Minibinder variants against 4-hydroxythreonine-4-phosphate dehydrogenase 2

Target, 4-hydroxythreonine-4-phosphate dehydrogenase 2: MEERLIKVGITHGDINGIGYEVILKTFSDTRMAELCTPIIYGSSKIAAYHRKALELPPINMNIISHAEDAGVNRVNIINCVEDETKVELSKSTPVAGESAFKALEAAVTDMKRGVVDVLLTAPINKHNIQNEDFHFPGHTEYLEKCFGGLDKKALMILMKDDLRVALVTGHIPLSQVASSINVGDIVNKLRIFNQSLKQDFGIVKPRIAVLSLNPHAGDAGLLGTEEETIIIPAMQEAEKKGVMSFGPYAADGFFGSQMYDKFDGVLAMYHDQGLAPFKTLAMDDGVNYTAGLPIVRTSPAHGTAYDIAGQNVASEESFRQALYTALDIFRNRLRYQEATANPLRKQYFDRGGDNEKLDLTKEDDTDGL

Starting binder: RRDVFVDYYLWRFRQRLRNLRSLRGYVRRERYRSRSGIKVELNYSGSRRRRGRRRLRLILIITNPNGNKRIYIEEEEIR

All structures and effects on binding here are computed, not measured, and may be mistaken.

1. R35A edits the starting binder, the first reference, at a loop arginine that rests against target V72. The variant ranks higher and becomes the reference. A35 meets target L5 instead, while on the first helix binder W11 and Q15 settle against target Q321 and D161, respectively. Removing the long side chain may let that helix seat better.

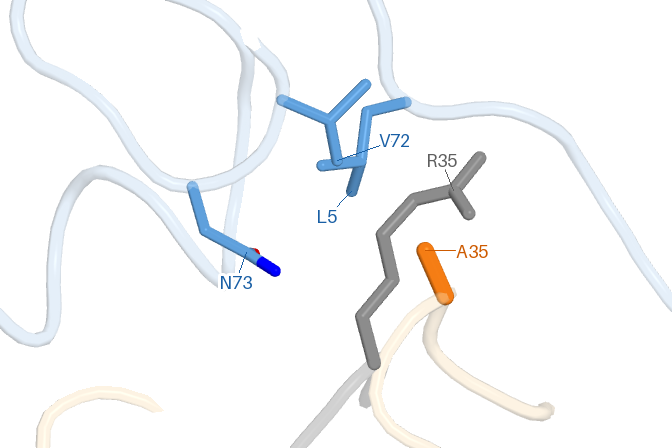
R35A with target L5, V72 and N73, showing the old side chain in gray, the new one in orange and target residues in blue. Only one of the repeated predictions is pictured each time, with dashes for its possible hydrogen bonds; the description keeps to bonds found in a majority of the models.

2. D3E/D7R/Y26W changes a loop aspartate paired with target R31, a helix aspartate that forms a salt bridge with target R320 and a hydrogen bond with Y324, and a loop tyrosine lying on target L360. Predicted affinity decreases, so the reference stays. Both salt bridges and the hydrogen bond disappear, R7 puts positive charge beside target R320, and W26 finds no lasting partner. The charge reversal is a plausible cause, though it is not tested alone.

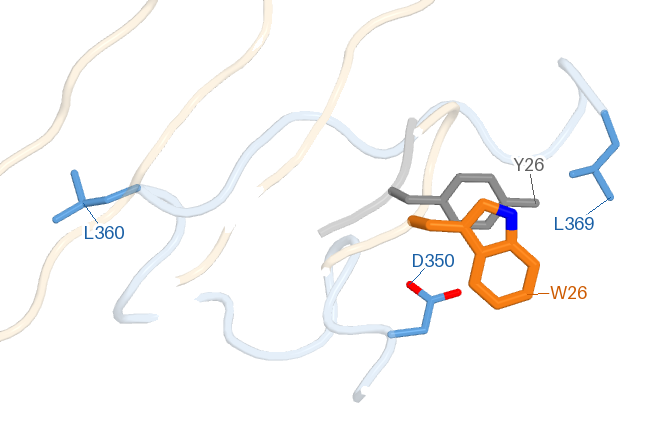
Y26W with target D350, L360 and L369.

3. R2I/Q15N replaces a loop arginine that grazes target D29 and a helix glutamine hydrogen-bonded to target D161. The pair ranks far lower and is dropped. I2 only brushes target R31. N15 still touches target D161 but loses the bond, perhaps because it is one methylene shorter, and binder R18 lets go of target F263 and D264. Either edit could contribute.

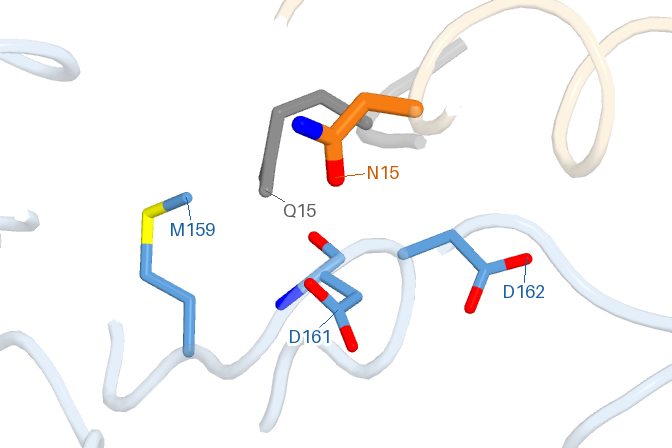
Q15N with target M159, D161 and D162.

4. R12N/L17M alters the first helix, where R12 forms a salt bridge with target D328 near the like-charged R335, and L17 lightly touches target D162. The variant underperforms in silico and is set aside. N12 offers target D328 only a neutral hydrogen bond, and M17 has no stable contact. Binder R16 and R18 also lose salt bridges to target D328 and D162. The lost charge pairing probably outweighs any relief from repulsion.

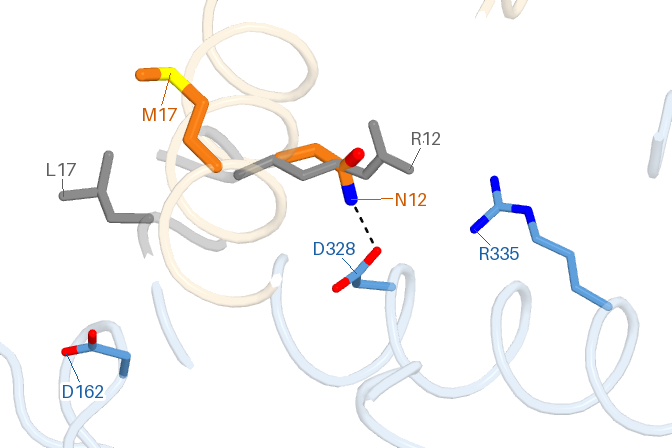
R12N/L17M with target D162, D328 and R335.

5. V4P/V27S edits a valine at the start of the first helix, nestled against target D29, R31, M32 and L35, and a loop valine skimming target R351, E356 and L358. The combination is predicted to stabilize the complex and is carried forward. P4 keeps the valine's partners except L35, S27 hydrogen-bonds to the backbone of target E356, and binder R1 gains bonds to target R31 and E316. Proline often suits a helix's first turn and serine adds a polar contact, so either may help.

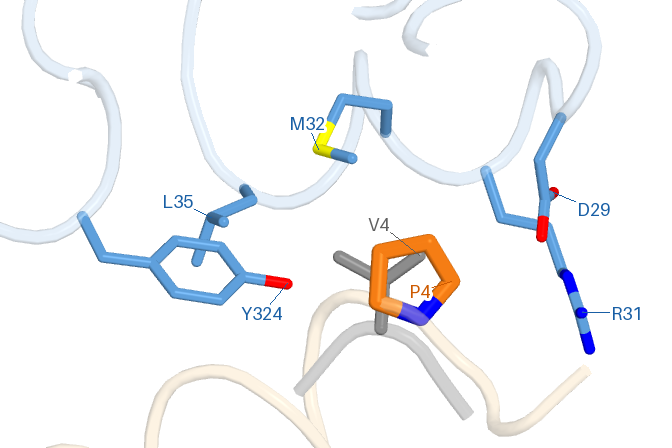
V4P with target D29, R31, M32, L35 and Y324.

6. Y8Q/R12Y/R29I involves Y8, which lies on target L35, Y324 and L327 and hydrogen-bonds to R331; R12, which pairs with target D328; and strand residue R29, which grazes target D354. Predicted affinity falls, and none of the edits is kept. Q8 retains the hydrogen bond but no longer reaches target L327. Y12 exchanges the salt bridge for hydrogen bonds to target R331 and the Y324 backbone, while I29 makes only glancing contacts. Glutamine probably covers the hydrophobic patch less well than a ring, and the missing ion pair may add to the cost.

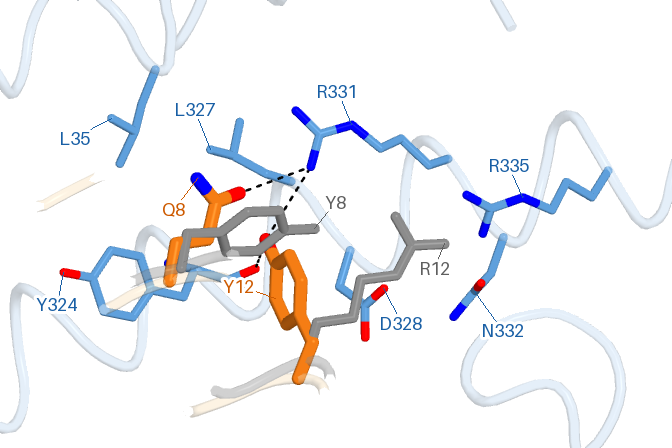
Y8Q/R12Y with target L35, Y324, L327, D328 and R331.

7. G25E/R31Y/E74H changes a loop glycine that brushes target L358 and two binder strand residues with no persistent target contact. The variant outperforms the reference in silico and replaces it. Y31 just reaches target M1, E25 and H74 have no regular partners, and binder R18 moves its salt bridge from target D162 to D161. These contacts do not explain the gain.

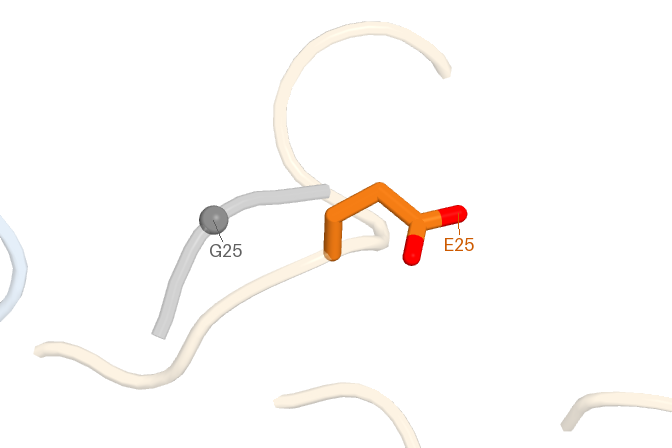
G25E, with the old binder laid onto the new pose and no target residue close enough to draw.

8. N19A shortens the loop residue just after the first helix, which sits against target I203. The edit is predicted to destabilize the complex and is not adopted. A19 makes no lasting contact, and as the pose shifts binder Y8 leaves target L327. The asparagine likely helps hold this end of the helix in place.

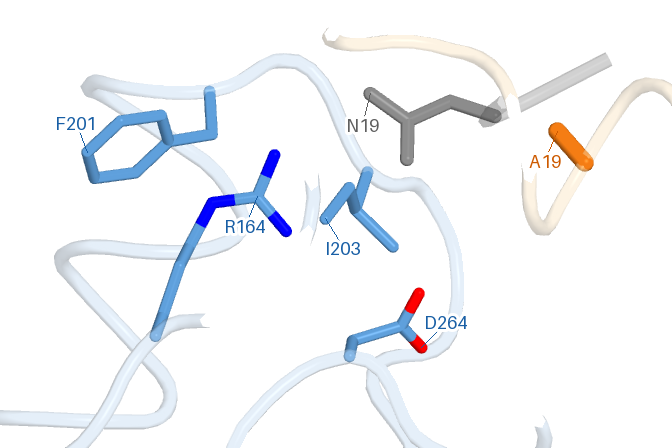
N19A with target R164, F201, I203 and D264.

9. R2I/W11Y/A35R edits R2, in loose contact with target D29 and R31; W11, which covers target Y324, T325 and D328 and hydrogen-bonds to Q321; and A35, now against target E34. The variant ranks lower, leaving the reference unchanged. I2 remains peripheral, and R35 bonds to target N73. Y11 hydrogen-bonds to target T325 but gives up Q321 and D328. The smaller ring may fit less well, although this variant also reverses the favorable edit of variant 1.

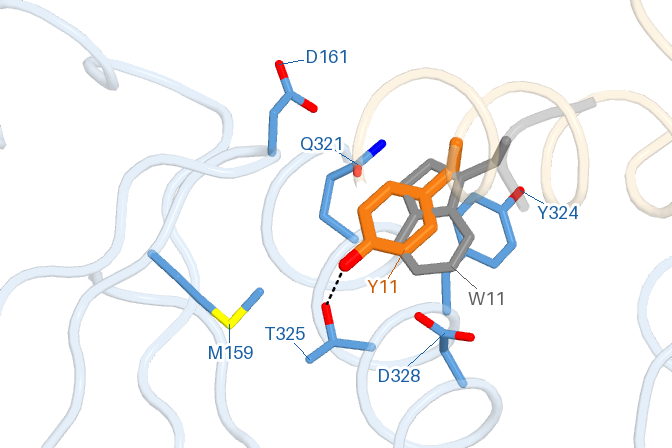
W11Y with target Q321, Y324, T325 and D328.

10. R2I/S22G/R24P changes three loop residues: R2 skims target D29 and R31, S22 leans on target I203, and R24 has no regular partner. Predicted affinity increases, and all three edits enter the reference. I2 keeps the same faint contacts, G22 brushes target G202 and V204, and P24 stays free. Binder N19 gains a hydrogen bond to the backbone of target G202. Glycine and proline may reshape the loop to allow that bond, but no single edit can be credited.

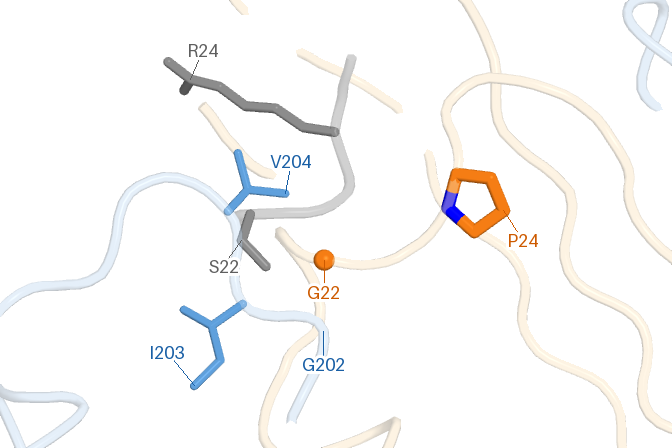
S22G/R24P with target G202, I203 and V204.

11. N19A is applied to the new reference, where the asparagine both touches target I203 and bonds to the G202 backbone. Predicted affinity decreases sharply, so N19 stays. Alanine keeps neither interaction. The penalty is larger than in variant 8, consistent with the amide now having a hydrogen bond to lose as well.

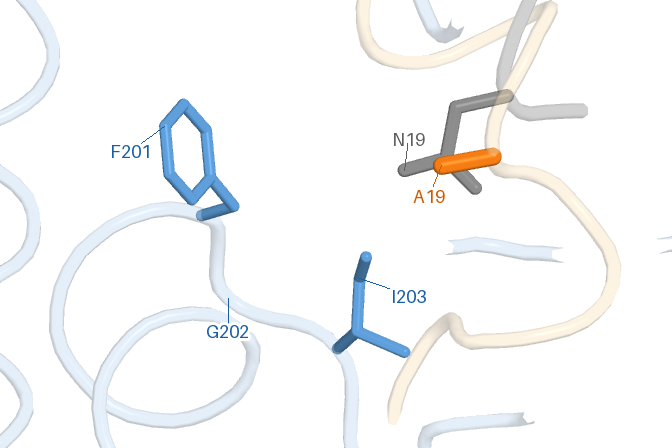
N19A with target F201, G202 and I203.

12. Q15N is tried alone, with the glutamine now only grazing target D161. It underperforms in silico and is discarded. N15 makes a similarly faint contact, but binder N19 loses its bond to target G202. The cost may therefore be indirect, with side-chain length influencing how the helix and the following loop sit.

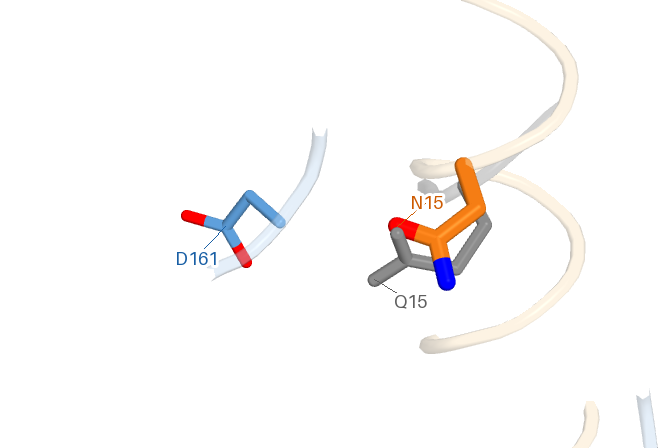
Q15N with target D161.

13. R1G removes the side chain of the binder's first residue, which makes a backbone hydrogen bond to target R31. The variant ranks lower, and R1 is retained. Glycine makes the same bond, so the contacts leave this result unexplained.

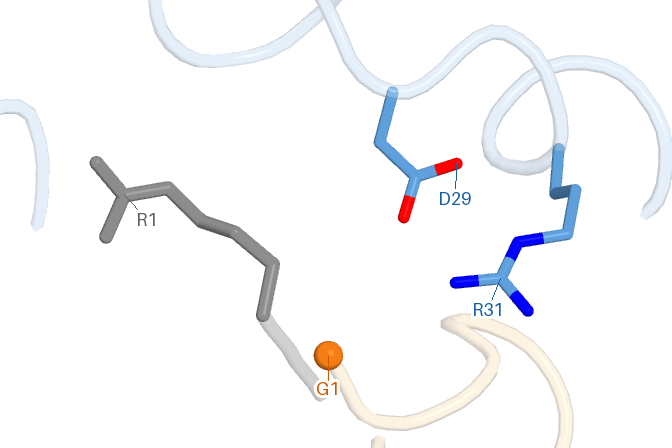
R1G with target D29 and R31.

14. D3S/N19A/Y31V replaces the aspartate paired with target R31, the asparagine on target G202 and I203, and the strand tyrosine at the edge of target M1. Together the edits are predicted to destabilize the complex, and the reference stands. S3 loses the salt bridge, A19 merely brushes target F201, and V31 has no stable contact. Binder R18 also separates from target D161. The result fits the earlier N19A variants, with the lost ion pairs as possible additional causes.

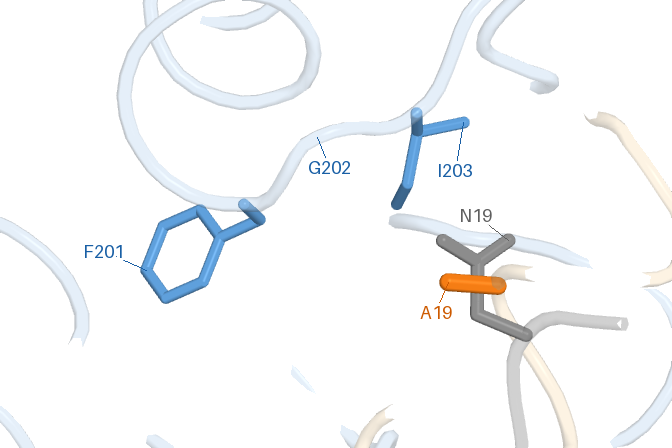
N19A with target F201, G202 and I203.

15. Q15N/L23R edits the glutamine lightly touching target D161 and a loop leucine with no persistent contact. The variant underperforms by a wide margin in silico and is not kept. N15 drifts off the target, while R23 lies against target V204 and bonds to the G202 backbone. Binder N19 switches from target G202 to R164 and F201, and binder R16 loses target D328 and N332. The new arginine may displace N19, compounding the cost of Q15N.

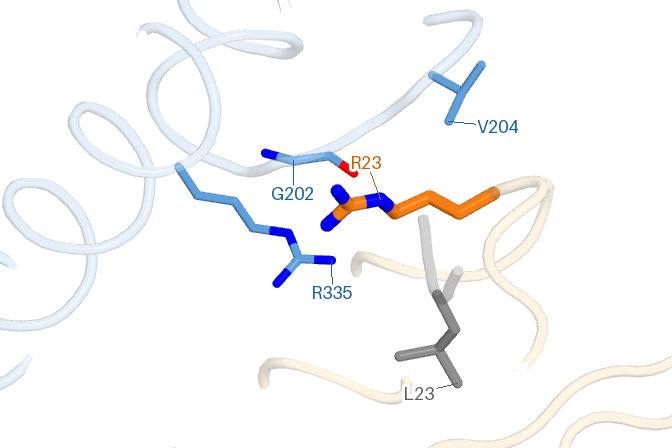
L23R with target G202, V204 and R335, with the old binder laid onto the new pose.

16. N19A/Y31V/I71T changes N19, on target G202 and I203; Y31, just reaching target M1; and I71, a strand residue without a regular target partner. Predicted affinity decreases, and the edits are dropped. T71 gains contact with target N355, but A19 only skims the target's F201 to I203 loop, V31 loses touch, and binder R18 again leaves target D161. The new contact apparently cannot offset these losses.

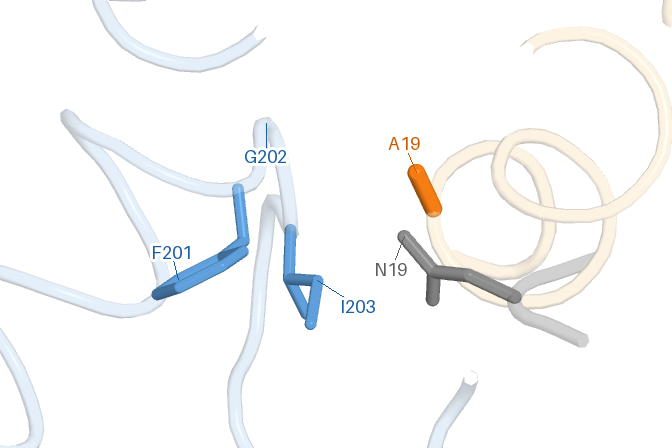
N19A with target F201, G202 and I203, with the old binder superimposed on the new pose.

The best design is variant 10, carrying V4P/V27S, G25E/R31Y/E74H and R2I/S22G/R24P on top of R35A. It ranks far higher than the start, and its interface is predicted with confidence.

Final binder: RIDPFVDYYLWRFRQRLRNLRGLPEYSRREYYRSASGIKVELNYSGSRRRRGRRRLRLILIITNPNGNKRIYIHEEEIR

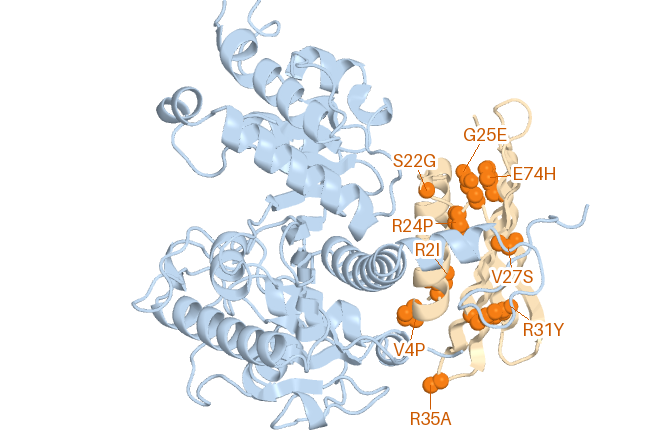
The final complex, with the target in pale blue, the binder in pale orange and side chains that differ from the start as orange spheres.

The predictions favor a binder whose first helix lays nonpolar side chains on the target's helices: P4 against target D29, R31 and M32, F5 on target L35, Y8 across target L35, Y324 and L327, and W11 over target Y324, T325 and D328. Complementary charges surround this core. Acidic binder positions 3 and 7 meet target R31 and R320, arginines at 12 and 16 meet target D328, and an arginine at 18 meets target D161. Binder E30, Y32 and R33 extend the interface to target R335, R331 and E2. These preferences rest on modelled contacts and combined edits.

Single edits give firmer support for asparagine at 19, whose amide reaches the target G202 backbone, and for glutamine over asparagine at 15, alanine over arginine at 35, and arginine over glycine at 1. The predictions disfavor trimming N19 or Q15 and, less certainly, shrinking the aromatics at 8 and 11, breaking the salt bridges, placing positive charge at 7, or adding a side chain at 23 that competes with N19 for the target backbone.